User: The target is the hydrogenase maturation factor HypA from Eubacteriales: MHEVSIMGDIFNIVNENIVNYKMKKVNKILLKVGEFTCVQEDALQFAFEAFSKDTVAEGAELIIDRVEATAKCSNCEEIFKITFVNKICPKCQTFSNNIVTGYELLLQEIEGE

The starting minibinder is: NELERTIAALEKILRKIIRESRRQPLSKEKRRKVRRMIRVIRRFIAEGDLEELKALLIAAKLVYSLIFNN

The predicted pose of the binder on its target:
Amino acid sequence: MHEVSIMGDIFNIVNENIVNYKMKKVNKILLKVGEFTCVQEDALQFAFEAFSKDTVAEGAELIIDRVEATAKCSNCEEIFKITFVNKICPKCQTFSNNIVTGYELLLQEIEGE
Amino acid sequence: NELERTIAALEKILRKIIRESRRQPLSKEKRRKVRRMIRVIRRFIAEGDLEELKALLIAAKLVYSLIFNN
């Protein structure tokens, strides 16, 4: 539960891009966020509003692309959806902790002028 | 201690948000932002550690100003 600190780190990168590309306006920011990060969208949106205030990113749309948590079966190599409490391959009925997706936290795109 | 003071300050902001949202008509967009702020603050008080609560307090003051002190 570190959404405010996470947005602070993201906004440092956003500010670097604003300066480096001499952006006059930011219209959209795209984040890729994995299910297992346990980051809540409402908290990220709230933090974004605070950090973007009085910047060229104020009023920009923050788009959050959620990524489902998946694992790879060690027996049949099937990639399957998981939760924290259910990591059983549906084909083999074996447990896998070989996580393939779910921990993403990326600034994927900044769009503006 | 510092944790208790930070929680008390956040609870004070919650009371101000609720009071001000009842005193004045808000646009649909501002009402959504108010509901989100209340939800986030309550969650952080329940589950947050001191450093996240301190960061939230700073952010909450800025968003409050954005909604009510334009």

All structures and binding effects here are computed, not measured.

The first step is E47M+L56F. Binder E47, in helix 2, touches target M1, and L56, in helix 3, touches target F46. Where is the variant predicted to land relative to the start?

Expert: Below it. No reliable binding pose emerges. Phenylalanine may crowd target F46, but either mutation could be responsible.

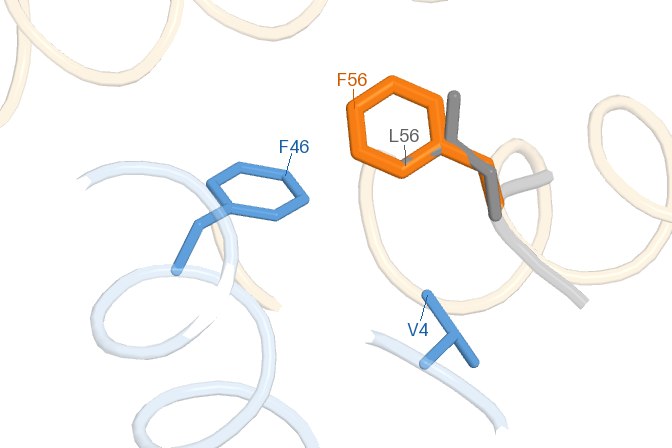
L56F is shown with the old side chain gray, the new one orange, and target V4 and F46 blue. Dashes in these pictures mark polar contacts in a single prediction; only those that persist from model to model count as bonds in the text.

User: Next is R43L+A59F. Binder R43 touches target M1, salt-bridges to E3 and hydrogen-bonds to Q40, while A59 rests against target F46. Where does predicted binding stand?

Expert: Behind the start, with the binder's placement uncertain. Lost polar contacts and added bulk near target F46 are both plausible causes.

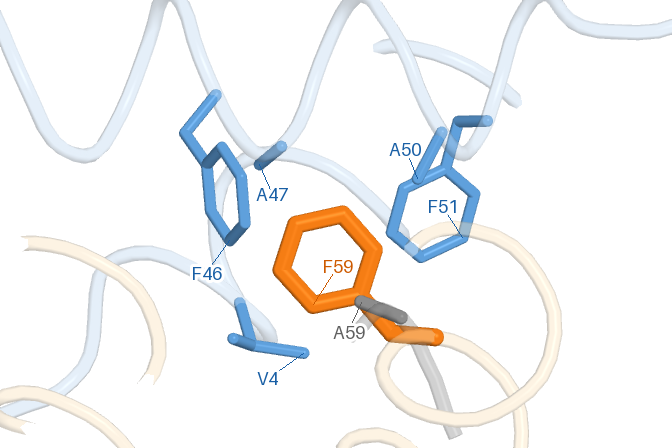
A59F is shown with target V4, F46, A47, A50 and F51.

User: Binder R36 lies against target D42, Q45 and F46 and salt-bridges to E49. Does R36E+E47D, which also shortens the side chain beside target M1, strengthen predicted binding?

Expert: No, it weakens, and no dependable pose forms. Glutamate at 36 would probably be repelled by target D42 and E49, though E47D may contribute.

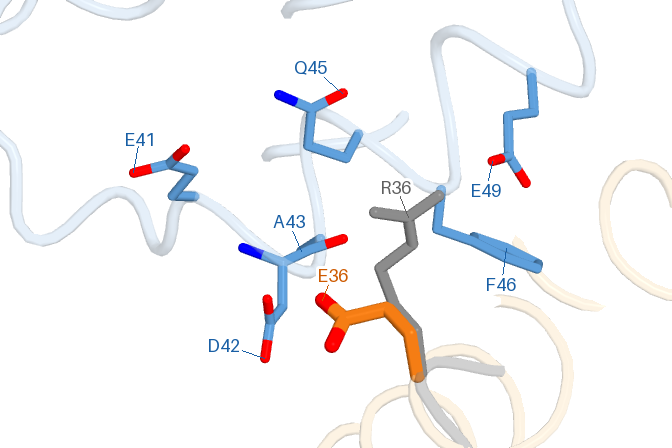
R36E is overlaid on the earlier design's pose, with target E41, D42, A43, Q45, F46 and E49.

User: Binder R39 salt-bridges to target D42, and A59 meets target F46. True or false: R39K+A59L strengthens modelled binding.

Expert: False; it gets weaker, and the interface is unresolved. Lysine keeps the charge, so crowding by leucine is a reasonable suspicion, though neither mutation is tested alone.

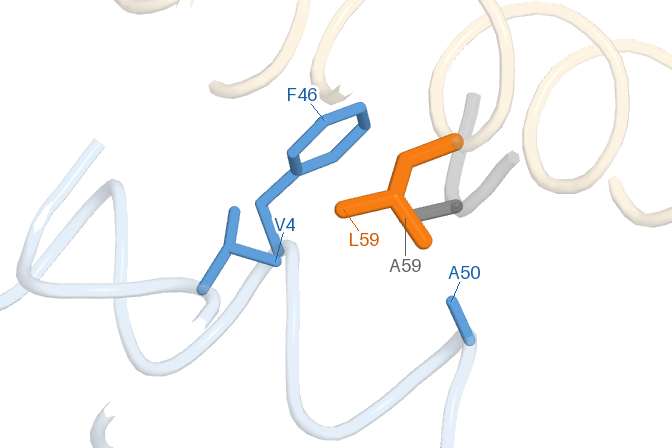
A59L is shown with target V4, F46 and A50.

User: L62W replaces a helix 3 contact with target A50. Where does it land in the predictions?

Expert: Below the start, which remains the current lead. The variant has no trustworthy pose; tryptophan may be too large here.

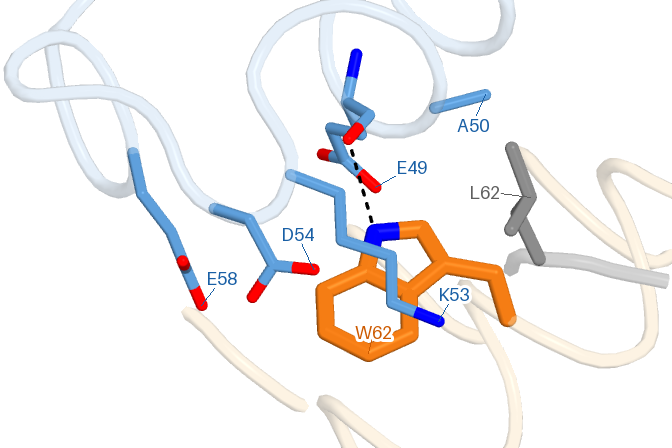
L62W is shown with target E49, A50, K53, D54 and E58.

User: M37A shortens a helix 2 residue lying against target F46. Where does predicted binding stand?

Expert: Far ahead, making this the current lead. A37 still touches target F46, though binder A59 no longer does. Binder E52 trades its hydrogen bond to target H2 for bonds to the backbone of E3 and V4, despite approaching E3's negative charge. The smaller side chain probably lets the binder seat better around target F46.

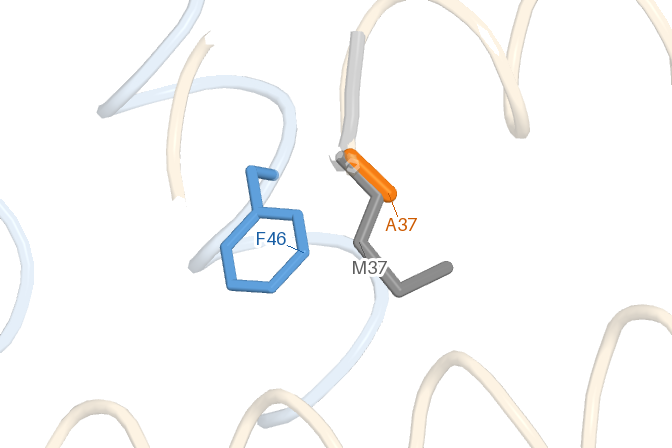
M37A is shown with target F46.

User: With M37A carried forward, the next step is V40R+L56D. Binder V40 touches target D42, A43 and F46, and L56 shares that F46 contact. Does this strengthen the predicted hold?

Expert: No, it is far weaker, with no reliable pose. Both mutations put charges beside an aromatic ring, where shedding their water is likely costly.

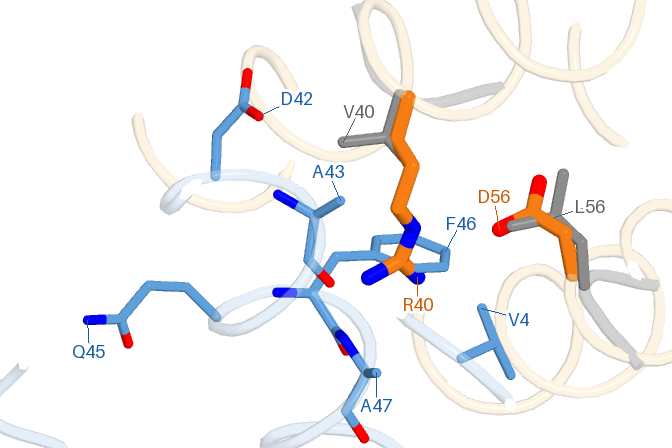
V40R+L56D is overlaid on the earlier design's pose, with target V4, D42, A43, Q45, F46 and A47.

User: True or false: E47K, reversing the charge beside target M1, strengthens predicted binding.

Expert: False; it weakens. K47 makes no lasting target contact. Binder R43 loses target M1 and its salt bridge to E3, and binder F44 loses target V4. New contacts from A59 to target F46 and L66 to target E49 apparently fail to compensate. E47 may help position the neighbouring R43, which lysine would repel.

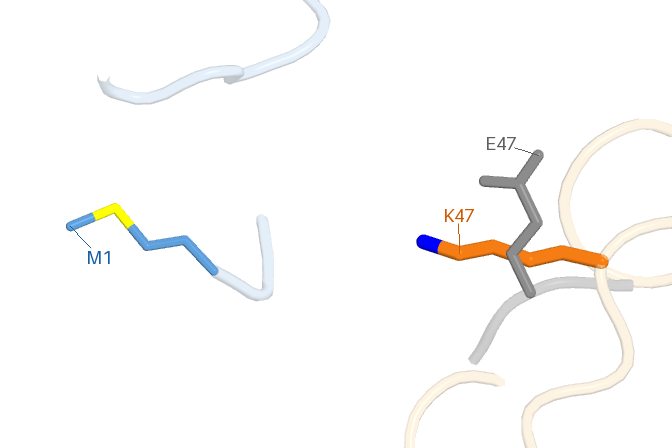
E47K is shown with target M1.

User: R36P replaces the arginine spanning target D42, Q45, F46 and E49. Where is it predicted to land?

Expert: Far below the current lead, without a settled pose. Proline cannot form the salt bridge and probably distorts helix 2 as well.

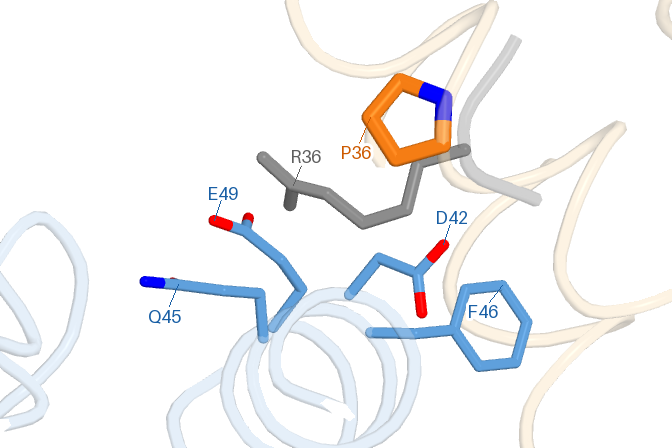
R36P is shown with target D42, Q45, F46 and E49.

User: Now A37L+E52K. Binder A37 touches target F46, while E52 touches target H2 and hydrogen-bonds to S5 and the backbone of E3 and V4. Where does modelled binding stand?

Expert: Far behind the current lead, with no credible placement. Leucine may restore crowding at 37, and lysine cannot accept hydrogen bonds as glutamate does. Either could explain the drop.

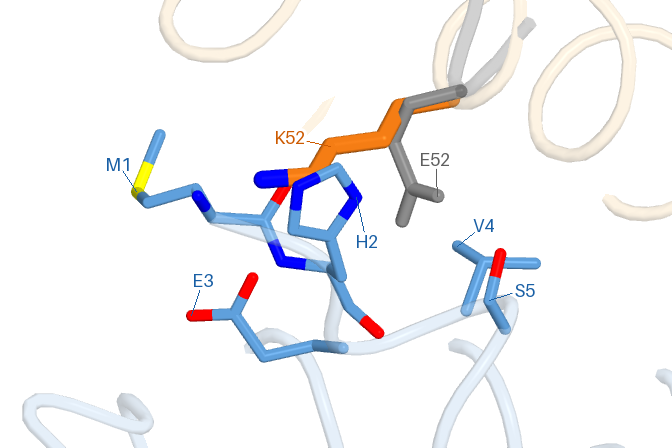
E52K is overlaid on the earlier design's pose, with target M1, H2, E3, V4 and S5.

User: In the current lead, L62 touches target A50 and K53. Does L62Y strengthen predicted binding?

Expert: No, it gets weaker. Tyrosine keeps both contacts, binder K33 gains a salt bridge to target E49, and A59 regains target F46, but L66 loses target K53. These contacts don't clearly explain the result, although tryptophan's outcome also suggests that large rings fit poorly here.

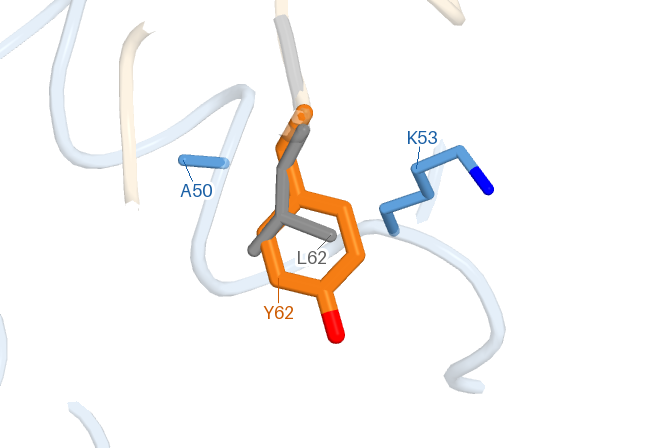
L62Y is shown with target A50 and K53.

User: Binder R43 engages target M1, E3 and Q40, and E52 engages target H2 through S5. True or false: R43Q+E52L strengthens computed binding.

Expert: False; it is far weaker, and the pose is uncertain. Removing both R43's salt bridge and E52's hydrogen bonds probably releases the start of the target chain.

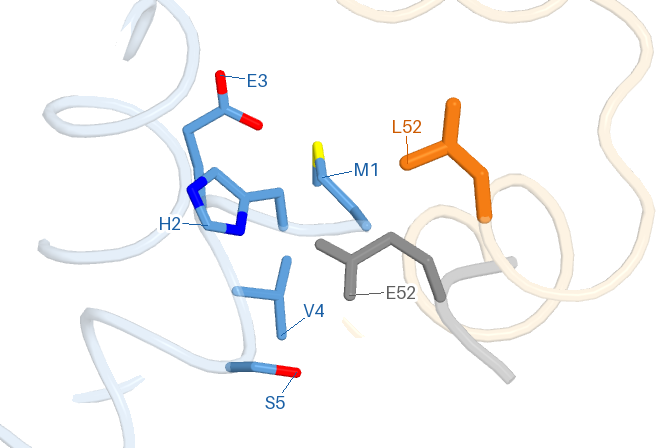
E52L is shown with target M1, H2, E3, V4 and S5.

User: In helix 3, V63 touches target F46, E49 and A50, while S65 only grazes target K53. Where is V63F+S65D predicted to land?

Expert: Above the current lead, so both mutations carry forward. F63 touches only target F46, and D65 rests against target K53, which L62 lets go. Binder K33 gains a salt bridge to target E49, binder D49 a hydrogen bond to target H2, and A59 a contact with target F46. Aromatic packing, an acid near lysine, or both may help.

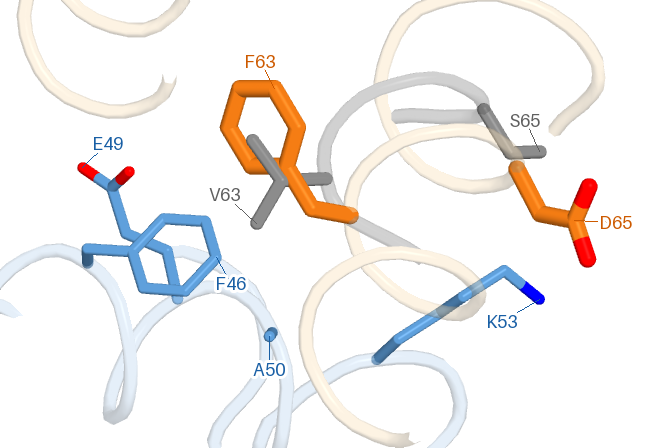
V63F+S65D is shown with target F46, E49, A50 and K53.

User: Binder F44 now touches target M1, E3, V4 and A43, and L62 touches target A50 and F51. Where does F44I+L62N stand in predicted binding?

Expert: Ahead, and it becomes the current lead. I44 only brushes target V4, while binder I41 gains target F46. N62 touches target A50 and K53 and hydrogen-bonds to A50's backbone. That bond or the reduced bulk at 44 could account for the gain.

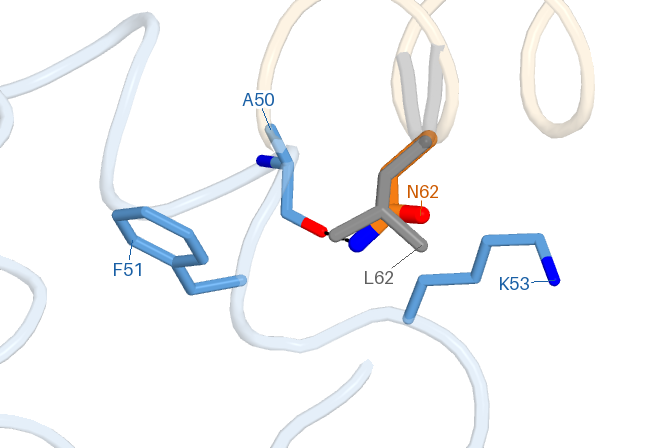
L62N is shown with target A50, F51 and K53.

User: A8K+N62K changes a helix 1 residue with no stable target contact, plus the asparagine beside target A50 and K53. Does it strengthen predicted binding?

Expert: No, it stays roughly where it was, and neither mutation is kept. K8 finds no steady partner. K62 lacks the backbone hydrogen bond but touches target A50 and F51, suggesting that the bond is dispensable.

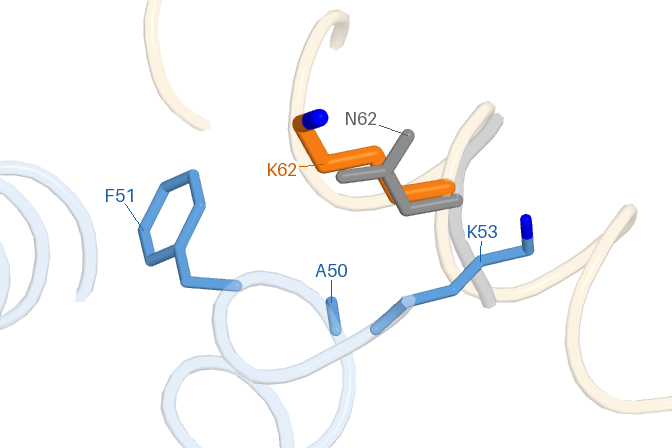
N62K is shown with target A50, F51 and K53.

User: Binder S21, in helix 1, has no lasting target contact. True or false: S21A strengthens modelled binding.

Expert: False; it is essentially unchanged, and the current lead stays. A21 also sits outside the interface, which likely explains this.

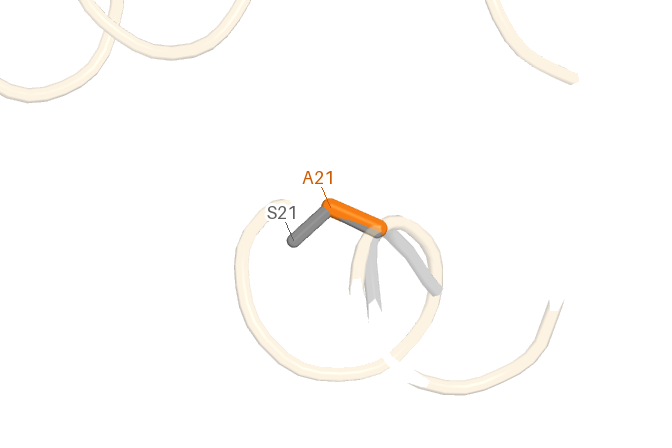
S21A is shown with no target residue close enough to draw.

User: K33H replaces a helix 2 lysine that salt-bridges to target E49. Where is it predicted to land?

Expert: On par, so the current lead keeps K33. H33 touches and hydrogen-bonds to target E49, which binder F63 now also reaches. These contacts may offset the lost salt bridge.

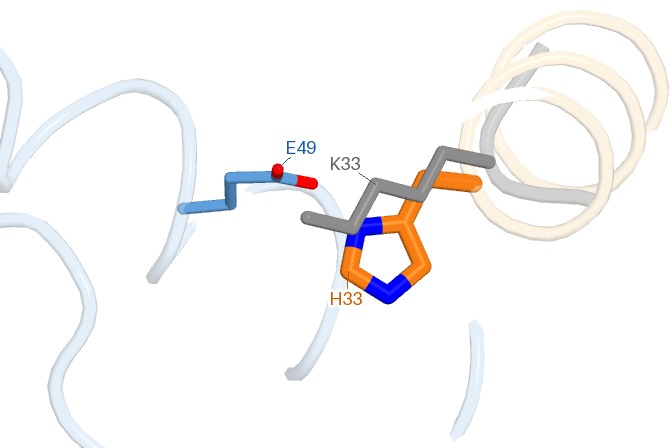
K33H is shown with target E49.

User: Which design ranks best overall, and what does this target want from a binder?

Expert: The best is M37A+F44I+L62N+V63F+S65D, with a confidently modelled interface and predicted binding far ahead of the start: NELERTIAALEKILRKIIRESRRQPLSKEKRRKVRRAIRVIRRIIAEGDLEELKALLIAAKNFYDLIFNN

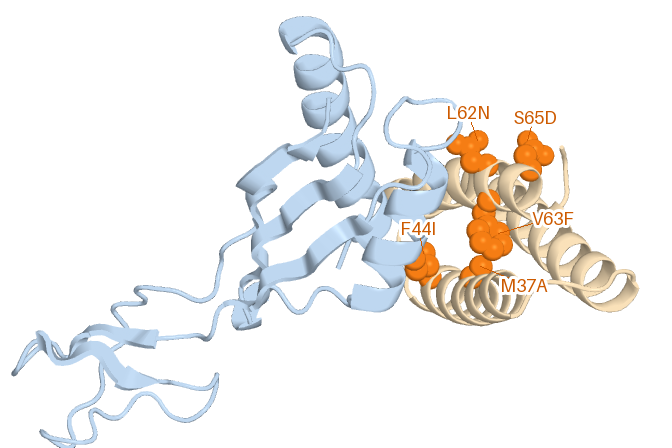
The final complex shows the target in pale blue and the binder in pale orange, with side chains that differ from the start as orange spheres.

The predictions favor a nonpolar surface around target F46, formed by binder A37, V40, I41, L56, A59 and F63. Alanine at 37 is the only gain traced to a single mutation, and paired mutations hint that 59 should stay small too.

Around that core, they favor binder R36, R39 and R43 facing target E49, D42 and E3 respectively, with binder E52 hydrogen-bonding to the target's first residues and glutamate retained at 47. Isoleucine at 44 and aspartate at 65 each belong to a favorable pair. Position 62 accepts asparagine or lysine, and 33 accepts lysine or histidine.

The predictions disfavor proline at 36, lysine at 47 and large aromatics at 62. On evidence from pairs alone, they also disfavor an acid at 36, charges at 40 and 56, and replacing R43 or E52.